Scientist: The target is a heme-degrading domain-containing protein from Paenibacillus, possibly just one domain of it, and the binder is a nanobody.

The target sequence: MKDDQMLLDSLLQEEEDLQFSQFTHNTAVLIGMKIVEKALKDNSPMVISIQKNGQQLFYSKLDGATMDNDLWIKRKNKVVEHFNHSSYYMNVLFKTTQTTIESYFLDRKDFGVEPGAFPIIVKDVGIIGTITVSGVPGEGEDHKIITAVLKEMLQ

The starting nanobody: QVQLQESGGGLVQAGGSLRLSCAASGRTKFIKLMGWFRQAPGTEREFVAAISRSDGSTYYADSVKGRFTISIDKAKNTVYLQMNSLKPEDTAVYYCAASHHDFYENLYVYWGQGTQVTVSS

Folding the sequences together gives this model.
Amino acid sequence: MKDDQMLLDSLLQEEEDLQFSQFTHNTAVLIGMKIVEKALKDNSPMVISIQKNGQQLFYSKLDGATMDNDLWIKRKNKVVEHFNHSSYYMNVLFKTTQTTIESYFLDRKDFGVEPGAFPIIVKDVGIIGTITVSGVPGEGEDHKIITAVLKEMLQ
Amino acid sequence: QVQLQESGGGLVQAGGSLRLSCAASGRTKFIKLMGWFRQAPGTEREFVAAISRSDGSTYYADSVKGRFTISIDKAKNTVYLQMNSLKPEDTAVYYCAASHHDFYENLYVYWGQGTQVTVSS
Repeated sequence: MKDDQMLLDSLLQEEEDLQFSQFTHNTAVLIGMKIVEKALKDNSPMVISIQKNGQQLFYSKLDGATMDNDLWIKRKNKVVEHFNHSSYYMNVLFKTTQTTIESYFLDRKDFGVEPGAFPIIVKDVGIIGTITVSGVPGEGEDHKIITAVLKEMLQ
Repeated sequence: QVQLQESGGGLVQAGGSLRLSCAASGRTKFIKLMGWFRQAPGTEREFVAAISRSDGSTYYADSVKGRFTISIDKAKNTVYLQMNSLKPEDTAVYYCAASHHDFYENLYVYWGQGTQVTVSS
């Protein structure tokens, strides 16, 4: 309970801290390449998708990833698009408040409230897209690989 | 990281008034909504009132409209619940609660320890 509250606060702080002054197609490619590099070093399965305004700018699939991971990419993206927060934040928020996706009249088939989708936030504009990962082993690791790269690039 | 401290509970006769306070401390940067819930023995916790820190909008359960007033002192991070025309059915433990969002009822993350209100007939 107290640990989850601290995690919620830190996840919101990440969204405030990890914002871009601008975000181009090449920005997405660079982020994608760095995330793929980290996953390859760890010999990790992974699917990564980066989308801007509905346009797919980066998509890569490493050994060990399955078609189920492709479905998870779509389901996680829908969470960010609907709630305007990372899917990790929404996962912890729903757990902490004992709420479900169905209580918002949404179908879990289309909305996967699990870590691994992060909003692309441009200062003074808002959310313009998503960076989404599926298939990295471990709790929250799909999210952490994204934010680790963003911290390296933005801080 | 956020602590909510209630005060002002007690014993009062029917028709009387009480004022509850809830002081928020710690990292309150992301708190947008503060409010009150109550729970009598053998019942589910029920919503009483809430106020938005961002625009001051207030929300009340039907059972307390016209009798209870919620207000906020933003400088003190303190929310007040003025309870007038109290009835025995208002007897409960009253909990302060806070949310990062001001538009979703069931997204309260932080809870106080509660303060007892007892209304005798």

Where is the site?

Colleague: Mostly on target helices, one running through Q5, L8, D9, L12, Q13 and E16, with another patch around Y89, L93 and T97. Numbering is sequential along each chain, without an antibody scheme. Every structure and binding outcome here is computed, and nothing is measured. Each design is compared with the reference, the best so far.

Scientist: What does K29R+S99G+N106D do to the starting nanobody? In CDR1, K29 forms a salt bridge with target E16. In CDR3, S99 has no regular contact and N106 grazes target T97.

Colleague: Predicted binding is greatly reduced. No reliable pose emerges, and the three changes can't be separated.

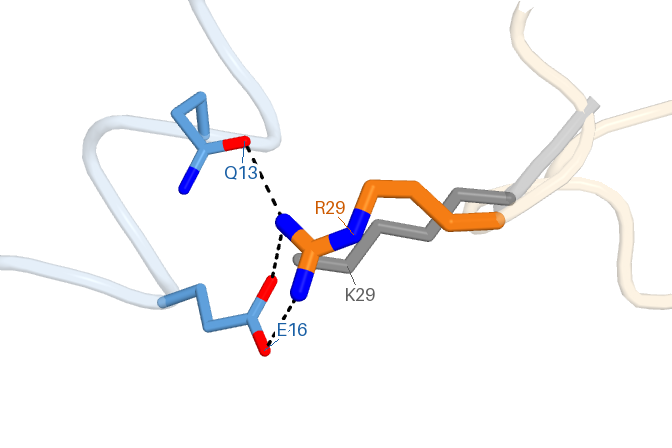
K29R near target Q13 and E16, with the old side chain gray, the new one orange and target residues blue. These views use one predicted model apiece and draw its polar contacts as dashes; the text counts only contacts that most of the models share.

Scientist: And V109Q? This CDR3 valine lies against target Q5 and L8, and its backbone hydrogen-bonds to Q5.

Colleague: It is predicted to destabilize the complex severely, leaving the pose uncertain. A polar amide probably suits the greasy L8 surface poorly.

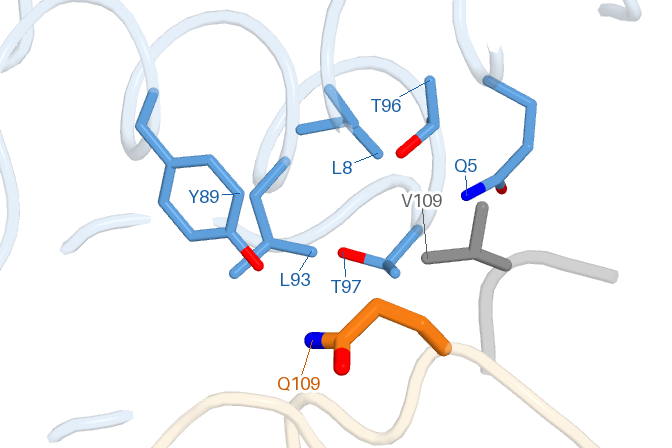
V109Q among target Q5, L8, Y89, L93, T96 and T97.

Scientist: Take K29N+Y104L+Y110Q. K29 pairs with target E16, while in CDR3, binder Y104 rests on the target's own Y104 and Y110 on target Q5.

Colleague: The predicted effect is strongly negative, with no dependable pose. A charge and two aromatic rings go at once, so the cause is unclear.

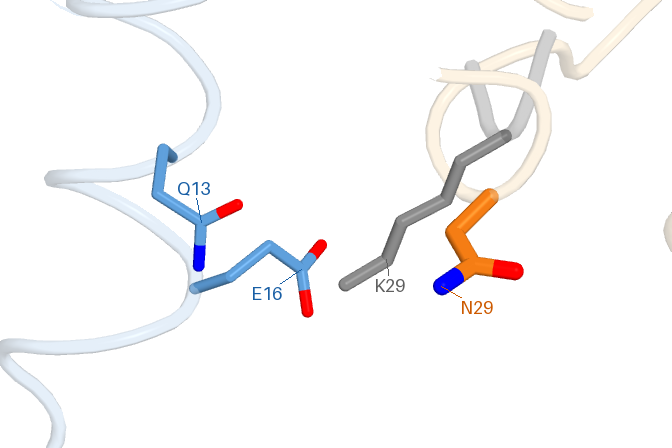
K29N beside target Q13 and E16.

Scientist: What about K29N+V109S, at the residues meeting target E16 and target Q5 and L8?

Colleague: Predicted binding is sharply reduced, and placement is again uncertain. Losing either the charge or the nonpolar packing could be responsible.

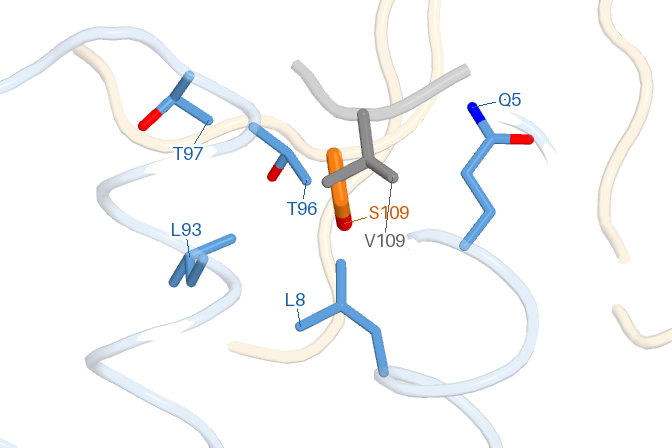
V109S with target Q5, L8, L93, T96 and T97.

Scientist: Consider F103W+Y104M+V109I, all in CDR3. F103 has no consistent contact, binder Y104 meets target Y104, and V109 meets target Q5 and L8.

Colleague: Predicted binding is improved, making this the reference. W103 and M104 both reach target F83, and M104 still touches target Y104. I109 keeps the backbone bond and packs against target L8 and T96. Extra nonpolar contact may help, though no single change can take the credit.

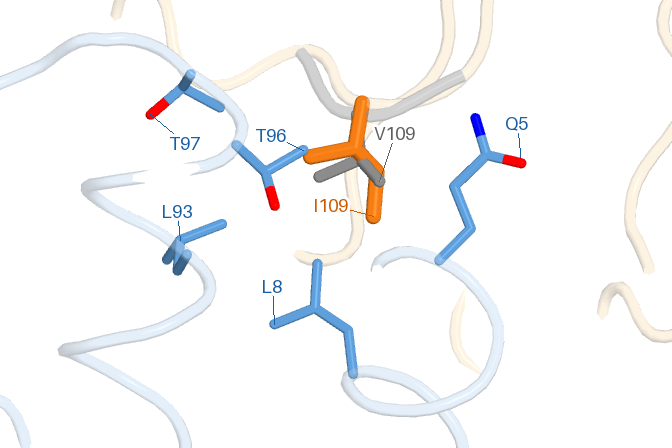
V109I amid target Q5, L8, L93, T96 and T97.

Scientist: Then I109Q, replacing that isoleucine against target L8 and T96?

Colleague: The predicted effect is strongly negative, with no trustworthy pose. Glutamine could make the same backbone bond, so the side chain's character probably matters.

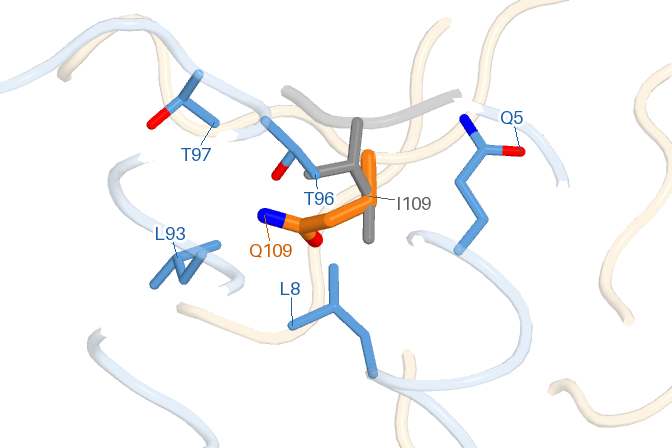
I109Q with target Q5, L8, L93, T96 and T97.

Scientist: How does K29N fare alone? The lysine now hydrogen-bonds to target Q13 as well as pairing with E16.

Colleague: It is predicted to destabilize the complex greatly, and no clear pose remains. Asparagine is shorter and neutral, so it presumably can't replace the salt bridge.

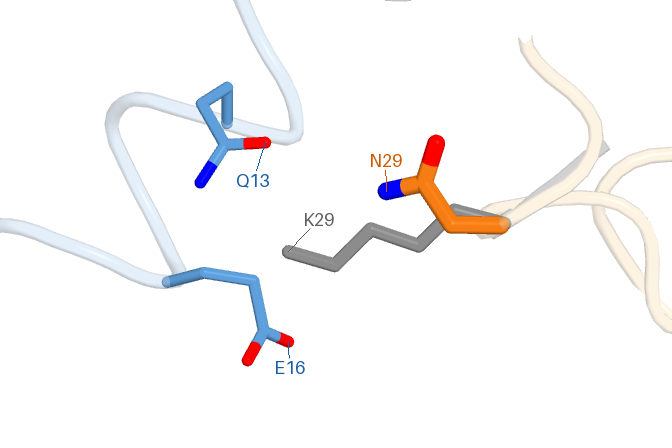
K29N near target Q13 and E16.

Scientist: And F30Y? This CDR1 ring lies across target D9, L12 and Q13.

Colleague: Predicted binding is reduced. Tyrosine keeps D9 and L12 and hydrogen-bonds to target E16, but loses the Q13 packing. The new bond apparently doesn't compensate.

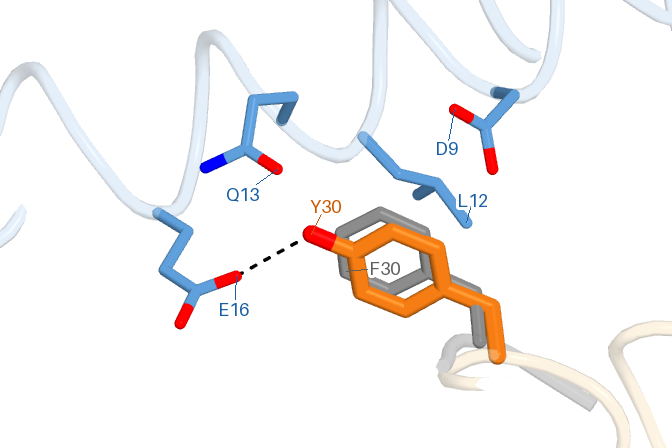
F30Y with target D9, L12, Q13 and E16.

Scientist: What of L33G+M104Y? L33 in CDR1 has no lasting target contact, and M104 touches target F83 and Y104.

Colleague: The predicted effect is positive, and this becomes the reference. Neither G33 nor the restored tyrosine touches the target steadily, so contacts don't explain the gain.

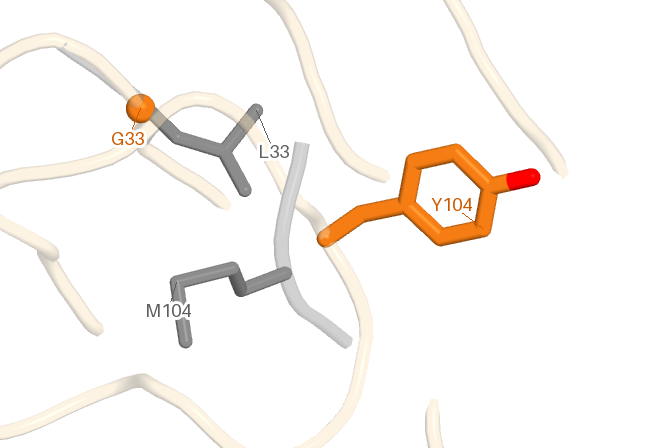
M104Y and L33G, with the old binder laid onto the new pose and no target residue close enough to draw.

Scientist: Now E105G, at a CDR3 glutamate with no persistent target contact?

Colleague: It is predicted to stabilize the complex and is carried forward. Glycine makes no steady contact either, but neighboring binder Y104 gains a backbone hydrogen bond with target Y104. Glycine's flexibility may let the loop settle there.

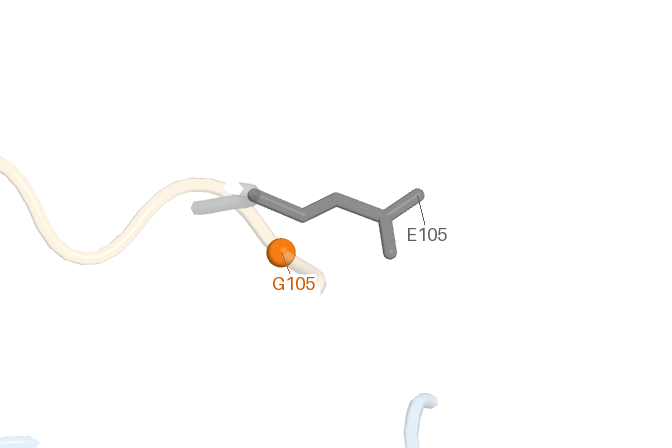
E105G, with no target residue close enough to draw.

Scientist: And N106K? The asparagine only brushes target T97 and T99.

Colleague: Predicted binding is reduced. Lysine grazes target S103, while the new Y104 backbone bond disappears, as does a contact the reference makes between W103 and target H85. The longer, charged side chain may shift the loop.

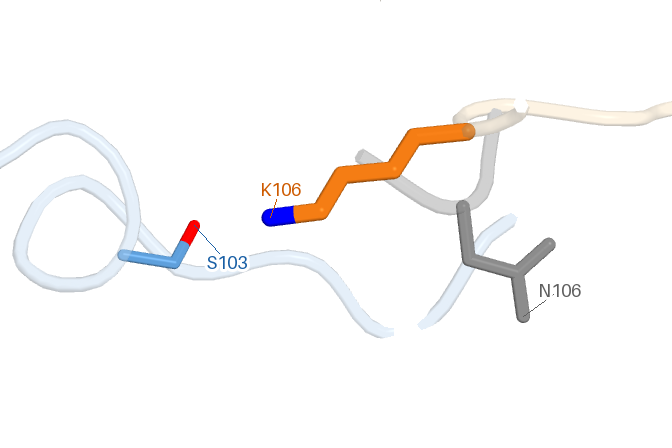
N106K beside target S103.

Scientist: What happens with K29A, at the lysine bonded to target Q13 and E16?

Colleague: The predicted effect is strongly negative. Alanine holds neither partner, and binder R27 and F30 lose target D9, including R27's salt bridge. F30 gains target E16 and binder H100 picks up D9, suggesting that the lysine keeps CDR1 aligned on the helix.

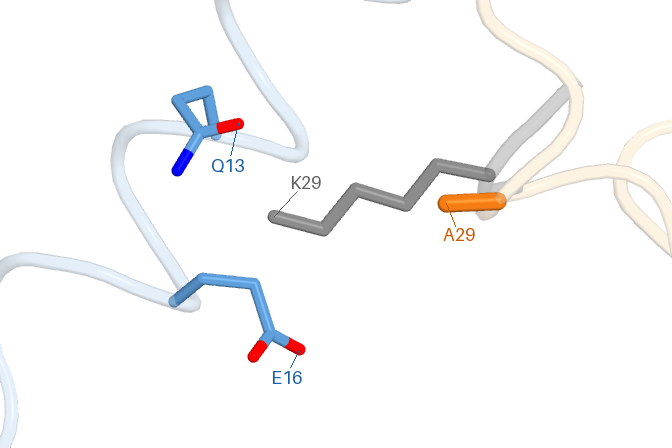
K29A near target Q13 and E16.

Scientist: Take I109F. The isoleucine contacts target L8 and T96, with its backbone bonded to Q5.

Colleague: Predicted binding is greatly reduced. Phenylalanine keeps those contacts and adds target L93 and T97, but binder L107 loses T97 and the Y104 backbone bond goes. The ring probably crowds the rest of CDR3.

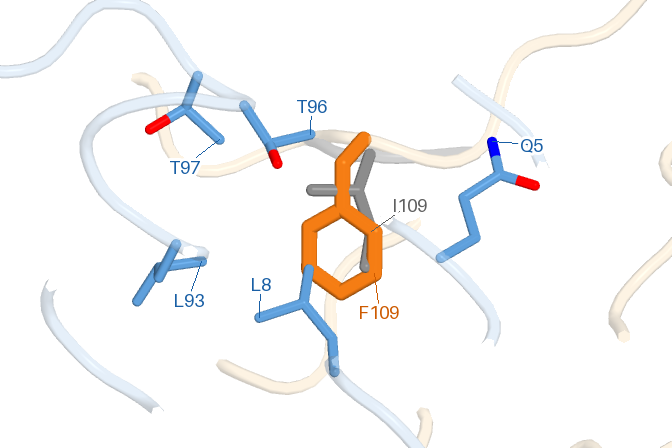
F109 replacing I109 among target Q5, L8, L93, T96 and T97.

Scientist: And L107M? This CDR3 leucine sits against target L93, T97 and T99.

Colleague: It is predicted to destabilize the complex substantially. Methionine keeps L93 but trades the threonines for target F94 and Y104, and W103 loses target H85. Leucine's branched shape may seat the loop better.

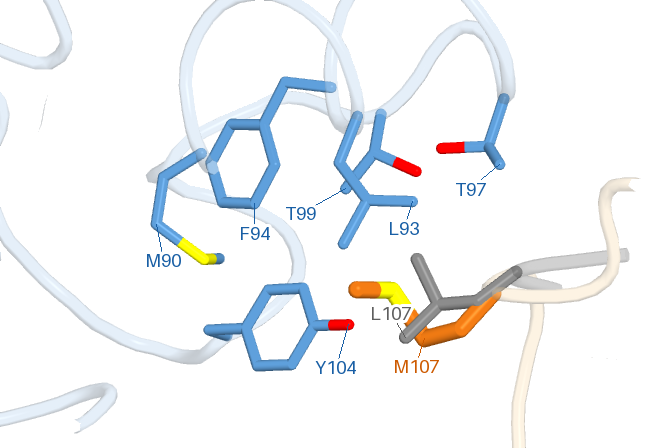
L107M with target M90, L93, F94, T97, T99 and Y104.

Scientist: How about K29H+F30N+N106L? K29 bonds to target Q13 and E16, F30 covers target D9, L12 and Q13, and N106 skims target T97 and T99.

Colleague: The predicted effect is strongly negative, with no credible pose. Losing both lysine and ring from CDR1 is a plausible cause, but nothing is isolated.

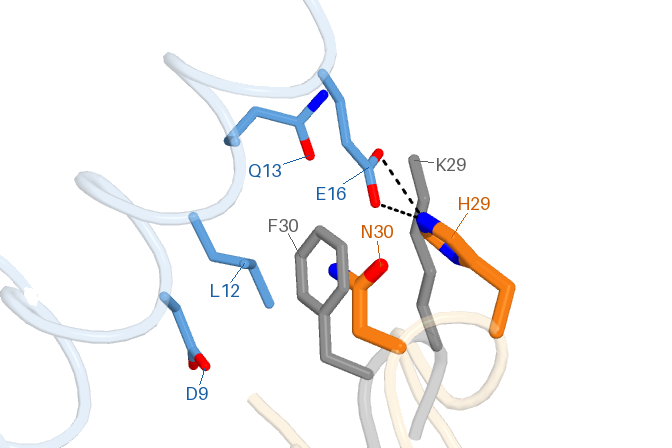
F30N and K29H near target D9, L12, Q13 and E16.

Scientist: And Y108Q, at a CDR3 tyrosine that only just reaches target T97?

Colleague: Predicted binding is sharply reduced, and the pose is unresolved. So light a contact doesn't explain that, although the ring might support the loop's shape.

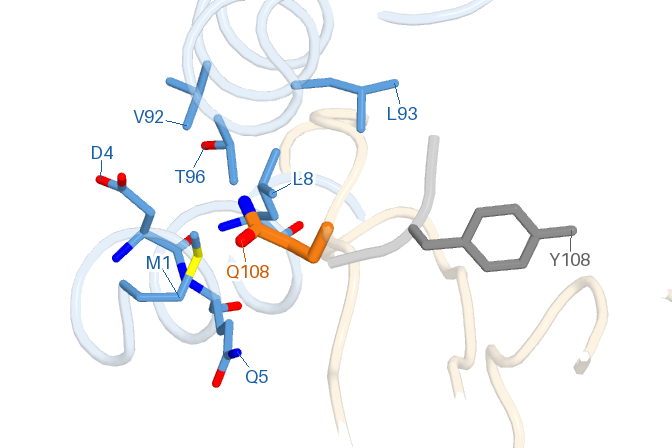
Y108Q, laid onto the earlier design's pose, with target M1, D4, Q5, L8, V92, L93 and T96.

Scientist: What about K29L+F30W? K29 holds target Q13 and E16, and F30 rests on target D9, L12 and Q13.

Colleague: The pair is predicted to destabilize the complex greatly. Tryptophan keeps the ring's contacts, but leucine makes no steady ones. Binder R27 loses target D9, which hydrogen-bonds to binder H100 and Y110 instead, and I109 loses target T96. The resemblance to K29A points toward the missing lysine, without clearing tryptophan.

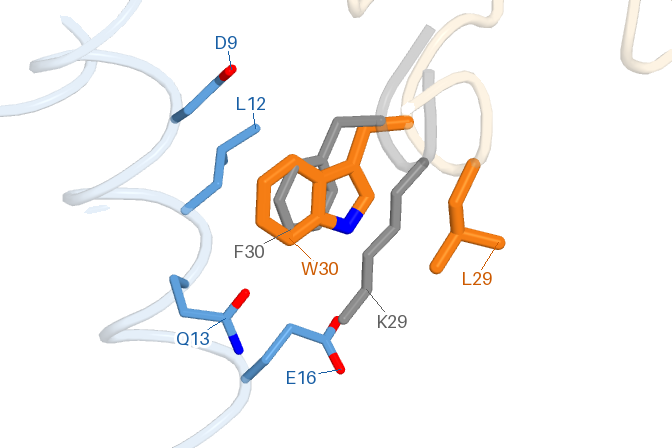
F30W and K29L with target D9, L12, Q13 and E16.

Scientist: Which design is best overall?

Colleague: The one carrying L33G+F103W+E105G+V109I. Predicted binding is greatly improved over the start, and its interface is modelled with confidence.

Its sequence: QVQLQESGGGLVQAGGSLRLSCAASGRTKFIKGMGWFRQAPGTEREFVAAISRSDGSTYYADSVKGRFTISIDKAKNTVYLQMNSLKPEDTAVYYCAASHHDWYGNLYIYWGQGTQVTVSS

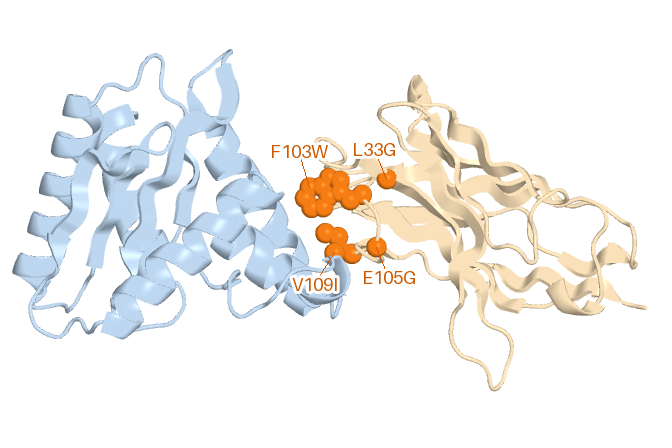
The whole final complex, target pale blue and binder pale orange, with side chains that differ from the start as orange spheres.

Scientist: So what does this target want from a binder?

Colleague: In CDR1, the predictions favor positive charges facing the acidic helix, R27 at target D9 and especially K29 at target E16, with phenylalanine at 30 over target L12. In CDR3, H100 and H101 hydrogen-bond to target Y89, though neither is varied. The favored loop has W103 on target F83 and H85, leucine at 107 on target L93, and a medium, branched, nonpolar residue at 109 against target L8. Glycine at 105, asparagine at 106 and tyrosine at 108 are favored despite little direct contact.

The predictions argue against replacing K29, putting polar or bulky side chains at 109, and adding contacts, as Y30, F109 and M107 do, at the expense of existing ones.